# Recognition of an EfeO-type cupredoxin-like domain by a minibinder

The target is the EfeO-type cupredoxin-like domain-containing protein of Phenylobacterium soli.

Target sequence: MLVLGALLTVAGCGKPQPRTFTVTIADMAFGPAPADARVGDHIRFVNADMFEHTATARDGAFDLDLAPKASGEAVLSRAGQLAFYCRFHPGMTGVIAVSP

Starting binder sequence: QKLFRVKFPPGEEIEFDVSEFEEFKIELISEDKDYQRFRVRFKYKGKEYEETVVIRRNYDKSDEEMIEEIKFQIIMVFIKQIRKQQ

Predicted complex (target, then binder):
């Protein structure tokens, strides 16, 4: 009598694949931030302005130089409120709320 | 009342009354070979404000042209801040 012990491994539910959200810079302003960003997601900054800008995290996590019409990407690696700004226009600011 | 209409592709047309901005005072606060940082004080509807802007050096522009560019960029950022609050 062969007793086959089935080892049931509970595979953890796969986490959703990381998403890429776009924040567009136009009219001397960062566009709407995503409302449901999570750690591991990507933010793609697109400079649609005719001026050069940066997307610069206040905590130093990224500093993207964005010539007119250029884009750049950053990974959201920490939960919390991620504040960012443009180094050429410090009054040009944004915030992304990042969930664990 | 002096209304400007400005369109930045692909952005929306922006309309504002330039006469509401008065008493600009522009001070160079730091610079290097590539950039200049300015402190800009002005009045808007009677209230005083202060903003900072960094401009890439352009040796082909006169001082007058640089001053007008600084004012333009400050006004645009400021208008966007005000309109976000509404």
């Amino acid at each position: 009598m062969l007793v086959l012990g089935a080892l049931l491994t509970v595979a953890g539910c796969g986490k959703p694949q990381p998403r890429t959200f776009t924040v567009t810079i136009a009219d001397m302003a960062f566009g709407p931030a995503p409302a449901d960003a999570r750690v591991g997601d990507h933010i793609r900054f697109v400079n649609a302005d005719m001026f050069e800008h940066t997307a610069t995290a206040r905590d130093g996590a990224f500093d993207l130089d964005l010539a007119p019409k250029a884009s750049g990407e950053a990974v959201l690696s920490r939960a919390g409120q991620l504040a960012f700004y443009c180094r050429f226009h410090p009054g040009m600011t944004g915030v992304i709320a990042v969930s664990p | 009342q002096k209304l400007f209409r400005v369109k930045f592709p692909p952005g929306e047309e922006i309309e504002f009354d330039v006469s509401e901005f008065e008493e600009f005072k522009i001070e160079l606060i730091s610079e290097d070979k590539d950039y200049q940082r300015f402190r800009v004080r002005f009045k808007y509807k009677g209230k005083e404000y202060e903003e900072t802007v960094v401009i890439r050096r352009n040796y082909d522009k006169s001082d007058e042209e640089m001053i007008e560019e600084i004012k333009f960029q400050i006004i645009m950022v400021f208008i966007k801040q005000i309109r976000k609050q509404q």

All structures and binding effects described here are computed predictions, not experimental measurements.

## The edge strand and the helix

The first variant combines Phe8→Ile, Val53→Ala and Lys80→Arg in the starting binder, the initial template. Lys80, on the helix, lies against target Asp27 and Ala29 and forms a salt bridge with the aspartate, while strand residues Phe8 and Val53 only graze the target. Predicted affinity turns out lower, and the template stays. No reliable binding geometry emerges, so the cause remains open.

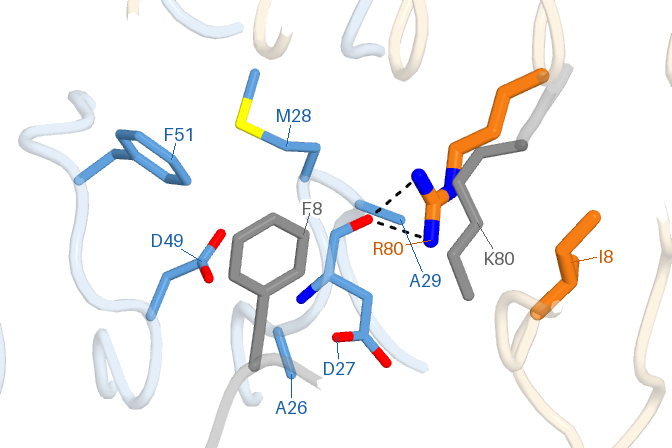
Lys80→Arg and Phe8→Ile, with old side chains in gray, new ones in orange, and target residues including Asp27, Ala29 and Phe51 in blue. Dashes in these pictures mark polar contacts in a single prediction; the text follows the consensus of the predictions, so the two can differ.

Tyr35→His and Val54→Thr alter neighboring strands. Both original residues rest on target Phe88, and Val54 also shares a backbone-to-backbone hydrogen bond with it. The affinity prediction is an improvement over the template, and both mutations are carried forward. Thr54 preserves the valine's contacts, while His35 touches target Phe88 and Glu52 and hydrogen-bonds to the latter. That bond may outweigh the contacts that binder Thr52 and Gln81 lose with target Pro90 and Gly91, though neither mutation is tested alone.

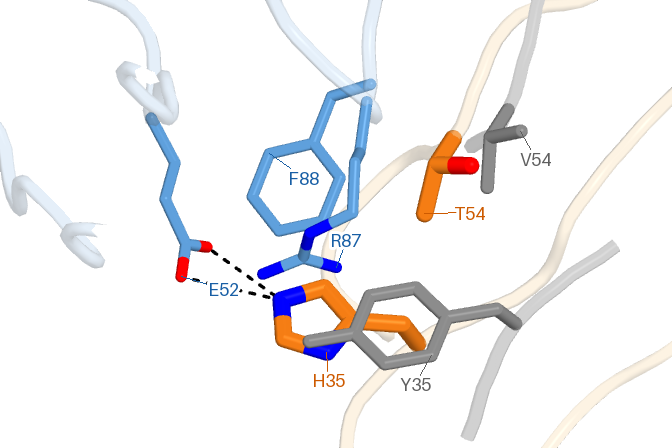
Val54→Thr and Tyr35→His beside target Glu52, Arg87 and Phe88.

Next come Val53→Ser, Ile55→Val and Lys80→Asn. The two strand residues make little or no contact, and Lys80 now leans on target Asp27 and Ala29 without a salt bridge. The mutations push predicted binding upward, and all three join the template. Asn80 hydrogen-bonds to the backbone of target Asp27 and Met28, while positions 53 and 55 stay peripheral. Binder Thr52 regains target Pro90, and binder Val77 loses target His89. A short amide plausibly suits the loop's exposed backbone, although the strand mutations may contribute.

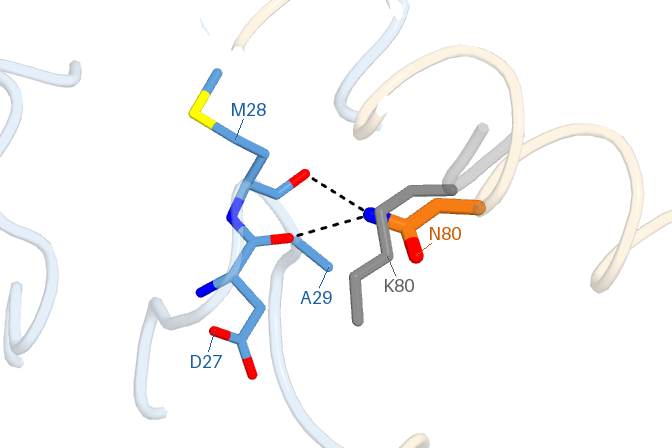
Lys80→Asn beside target Asp27, Met28 and Ala29.

## The helix face at target Met28 and Phe51

Phe72→Val, Met76→His and Asn80→Arg run along one face of the helix. Phe72 touches target Phe51, Met76 covers target Asp27 and Met28, and Asn80 bonds to their backbone. In the model, this variant performs far worse than the template. Val72 loses contact, His76 retains only target Met28, and Arg80 keeps the bond to target Asp27 and touches target Ala29. Binder Lys84 also loses its backbone bond to target Thr93. Thinner nonpolar packing is a likely part of the cost.

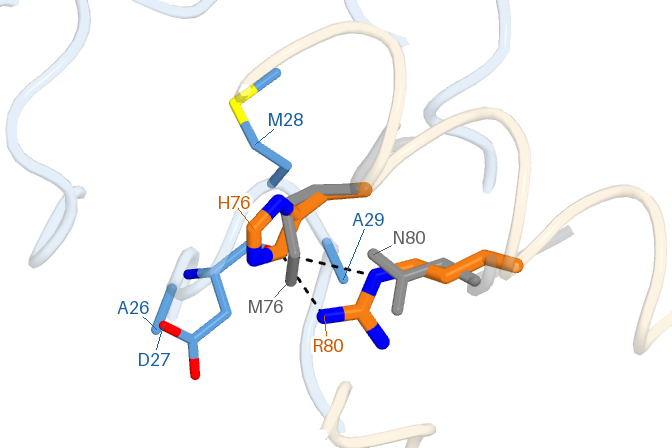
Asn80→Arg and Met76→His with target Ala26, Asp27, Met28 and Ala29.

Glu12→Leu and Glu20→Ala change a strand and a loop residue that lack lasting target contacts, while Phe72→Tyr modifies the ring against target Phe51. This mutant is expected to bind more avidly than the template, and replaces it. Tyr72 keeps the same aromatic partner, and Leu12 and Ala20 remain outside the interface. The contacts do not explain the gain.

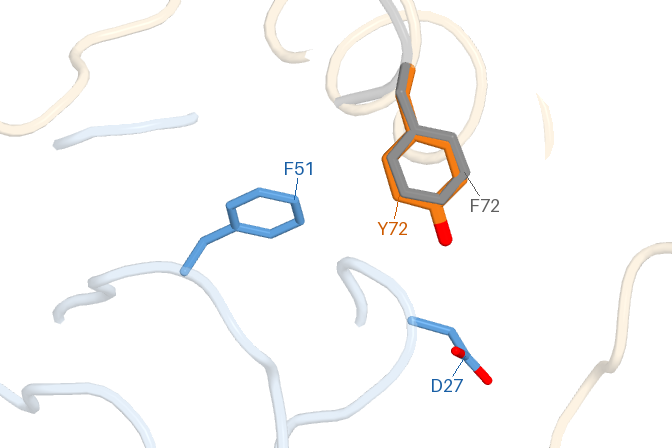
Phe72→Tyr near target Asp27 and Phe51.

Thr54→Val, Tyr72→Arg and Gln73→Leu span strand and helix. Thr54 pairs with target Phe88, and Tyr72 meets target Phe51. Gln73 sits among target Met28, Phe51 and His89, hydrogen-bonding to the histidine. With these installed, the design is predicted to be a far inferior binder, and it cannot be placed confidently on the target. Since valine makes the same contacts at position 54 in the starting design, suspicion falls on the lost ring and amide.

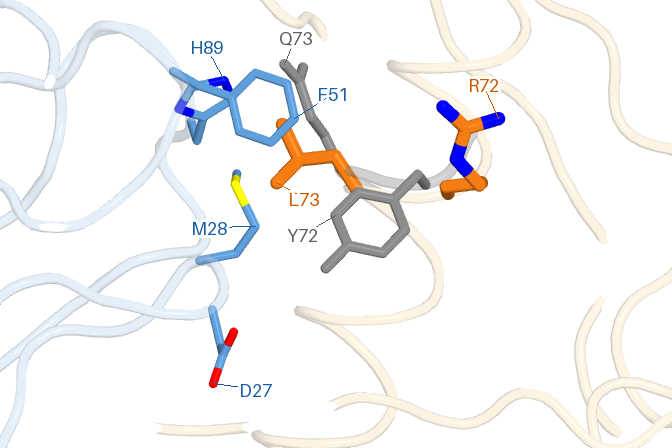
Gln73→Leu and Tyr72→Arg overlaid on the template's pose, with target Met28, Phe51 and His89.

Ile14→Phe enlarges a strand residue with no persistent contact in the template, and Met76→Lys replaces the side chain covering target Asp27 and Met28. Computed affinity turns out much lower, with no dependable model of the complex. Lysine could in principle pair with the aspartate, but burying its charge against target Met28 may be costly. The larger ring might also disturb the binder's fold.

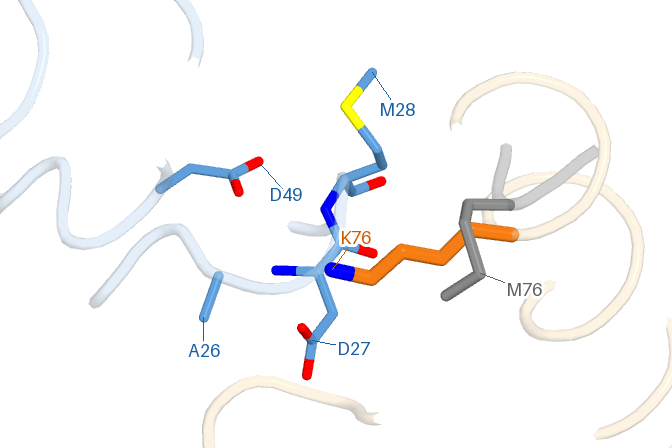
Met76→Lys superimposed on the template's pose, near target Asp27, Met28 and Asp49.

## Target Glu52 and the middle of the helix

Thr54→His, Arg56→Met and Asn80→Thr alter three polar sites. Thr54 pairs with target Phe88, Arg56 on the same strand forms a salt bridge with target Glu52, and Asn80 holds the backbone of target Asp27 and Met28. The forecast is a steep decline in affinity from the template. The bound arrangement is uncertain, but methionine cannot form the salt bridge, and threonine may lack the amide's reach.

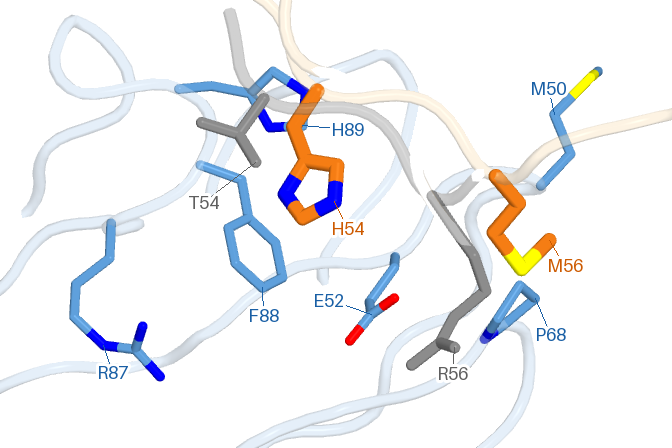
Thr54→His and Arg56→Met with target Glu52, Arg87, Phe88 and His89.

Thr54→Ile, Gln73→Leu and Met76→Phe make the interface more hydrophobic where the old residues meet target Phe88, His89 and Met28, respectively. Together they push modelled binding sharply downward, leaving no trustworthy pose. Leucine cannot reproduce the glutamine's hydrogen bond, and a rigid ring may fit poorly where flexible methionine adapts. Added hydrophobicity appears to be no substitute for matching shape and polarity.

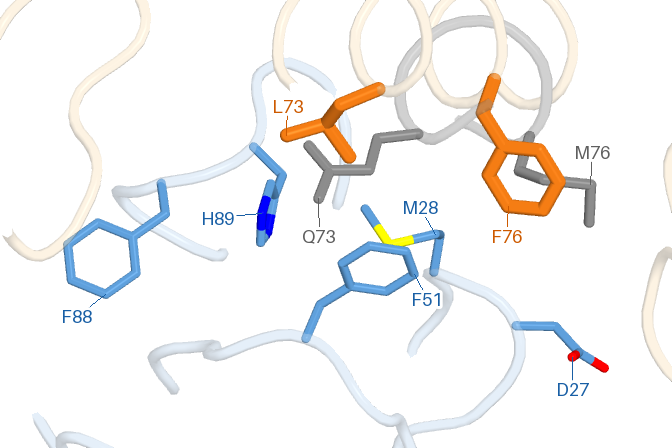
Gln73→Leu and Met76→Phe among target Asp27, Met28, Phe51 and His89.

Arg56→Lys and Met76→Lys place lysines at the salt bridge to target Glu52 and at the contact with target Asp27 and Met28. The variant is predicted to perform far worse than the template, and its contacts cannot be assigned. Met76→Lys recurs in a large loss, making it the likelier cause, although lysine at 56 preserves only the charge of arginine and not its bonding geometry.

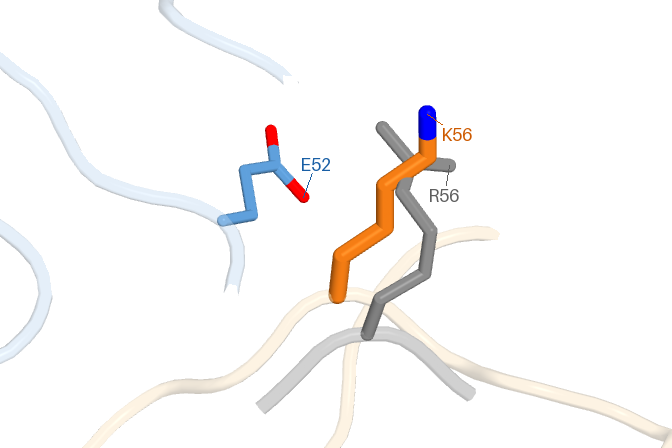
Arg56→Lys laid onto the template's pose, beside target Glu52.

Met76→Lys, again over target Asp27 and Met28, is next paired with Ile79→Glu, at a helix position that makes no regular contact. This mutant should, by prediction, bind far less avidly than the template. No convincing complex results. Similar losses with three different partners suggest that lysine is poorly tolerated at 76, although glutamate at 79 could separately weaken the helix's packing.

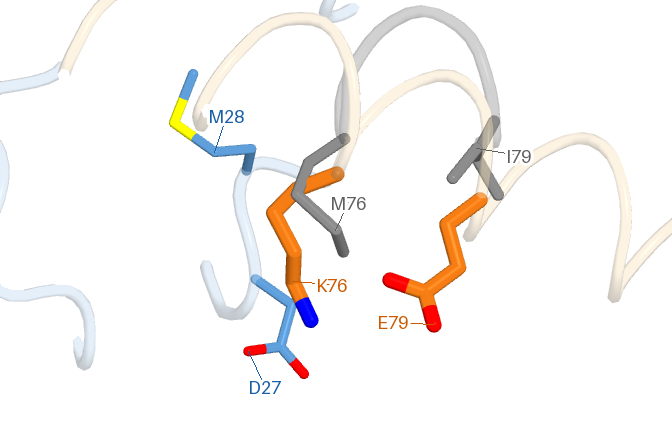
Met76→Lys and Ile79→Glu with target Asp27 and Met28.

Arg56→Leu and Val77→Ala change the partner of target Glu52 and a helix residue nestled against target Met28 and Gly91. With both in place, the design is expected to prove a much poorer binder. Its position on the target is unresolved. Leucine offers no charge for the salt bridge and alanine probably leaves a gap, and either could account for the loss.

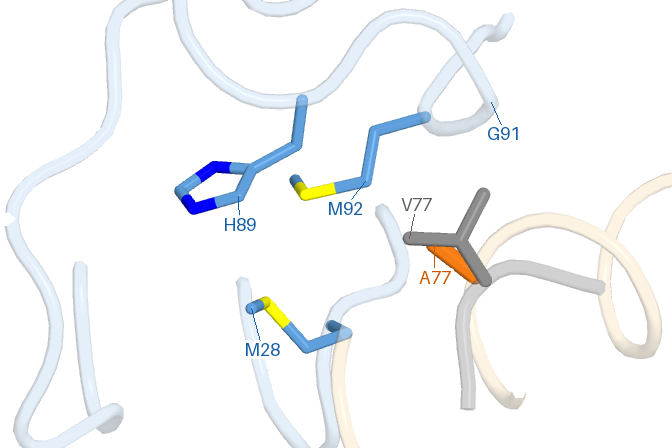
Val77→Ala near target Met28, His89, Gly91 and Met92.

## The rim and the polar contacts

Phe8→Ile changes a strand residue that now makes no stable contact, and Glu69→Ile a helix residue resting on target Phe51. Predicted affinity turns out essentially unchanged, so the template is retained. Ile8 reaches target Met50 and Phe51, and Ile69 keeps the glutamate's contact. This edge seems tolerant, and extra contact here brings no evident benefit.

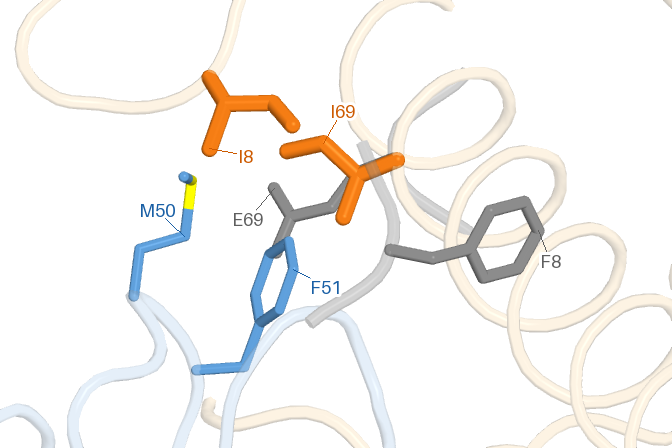
Phe8→Ile and Glu69→Ile beside target Met50 and Phe51, with the template laid onto the variant's pose.

Thr54→Asn, Gln73→Val and Asn80→His replace residues hydrogen-bonded, in that order, to target Phe88, His89 and the Asp27–Met28 backbone. The computed verdict is a large drop in affinity from the template, without a credible binding mode. Valine lacks the glutamine's amide and is less favorable in a helix, while histidine may not match the geometry of Asn80.

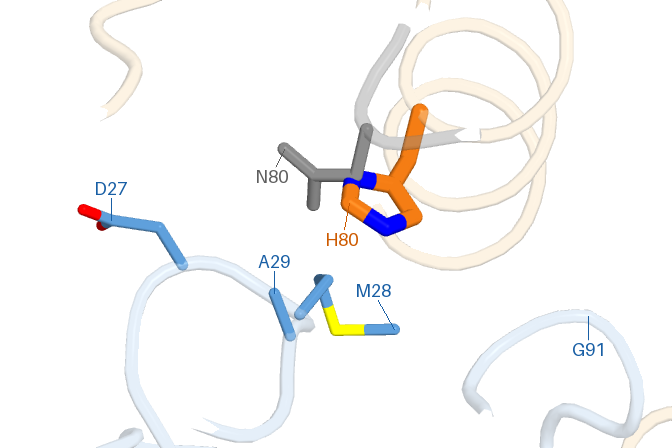
Asn80→His with target Asp27, Met28, Ala29 and Gly91.

Arg56→His, Tyr72→Leu and Asn80→Glu act on the salt bridge to target Glu52, the ring contact with target Phe51 and the bonds to target Asp27 and Met28. They drive predicted binding far downward. No pose is secure enough to interpret, but a mostly neutral histidine is a weak stand-in for arginine, and Glu80 may be repelled by target Asp27.

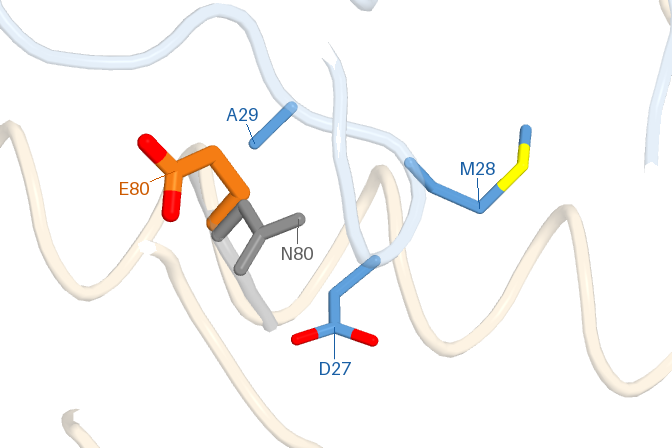
Asn80→Glu overlaid on the template's pose, near target Asp27, Met28 and Ala29.

Glu51→Leu changes a strand residue that only brushes target Gly91, alongside Arg56→Phe and Gln73→Leu at the partners of target Glu52 and His89. In the predictions, this variant fares far worse than the template and finds no well-defined placement. Losing the salt bridge and the hydrogen bond together is a plausible reason.

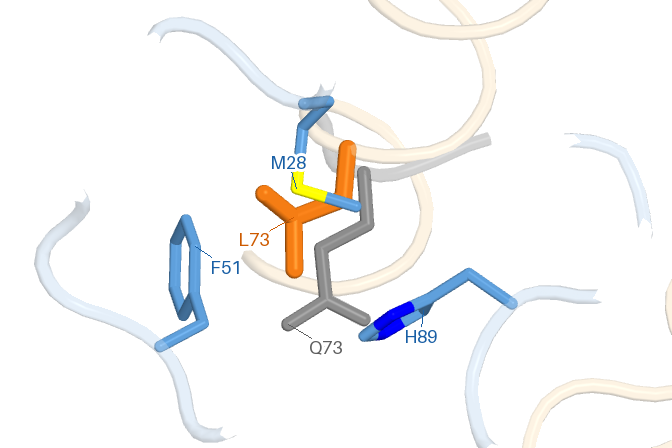
Gln73→Leu superimposed on the template's pose, with target Met28, Phe51 and His89.

## The interface as a whole

The best design carries Glu12→Leu, Glu20→Ala, Tyr35→His, Val53→Ser, Val54→Thr, Ile55→Val, Phe72→Tyr and Lys80→Asn. It is predicted to bind far better than the start, with a confidently modelled interface.

Final binder sequence: QKLFRVKFPPGLEIEFDVSAFEEFKIELISEDKDHQRFRVRFKYKGKEYEETSTVRRNYDKSDEEMIEEIKYQIIMVFINQIRKQQ

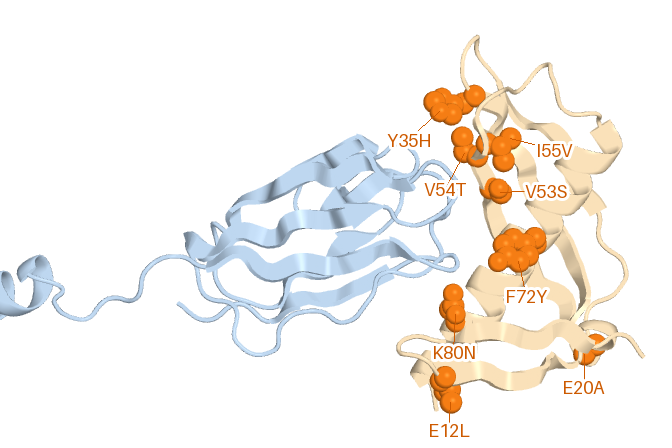
The whole final complex, with the target in pale blue, the binder in pale orange and side chains that differ from the start as orange spheres.

On the binder's sheet, the predictions favor His35 and Arg56 as polar partners for target Glu52, and a compact residue such as Thr54 whose backbone pairs with target Phe88. On the helix, they favor an aromatic ring at 72 against target Phe51, the Gln73 amide at target His89, and nonpolar Met76 and Val77 around target Met28. The short amide of Asn80 engages the backbone of target Asp27 and Met28, while binder Gln81 and Lys84 add hydrogen bonds to target Gly91 and Thr93.

The predictions disfavor lysine at 76, hydrophobic replacements for Gln73, loss of the ring at 72, and substitution of Arg56 or Asn80. Because every variant combines mutations, these preferences are inferences. Together they point to close nonpolar packing around target Met28 and Phe51, with the neighboring hydrogen bonds and salt bridge left intact.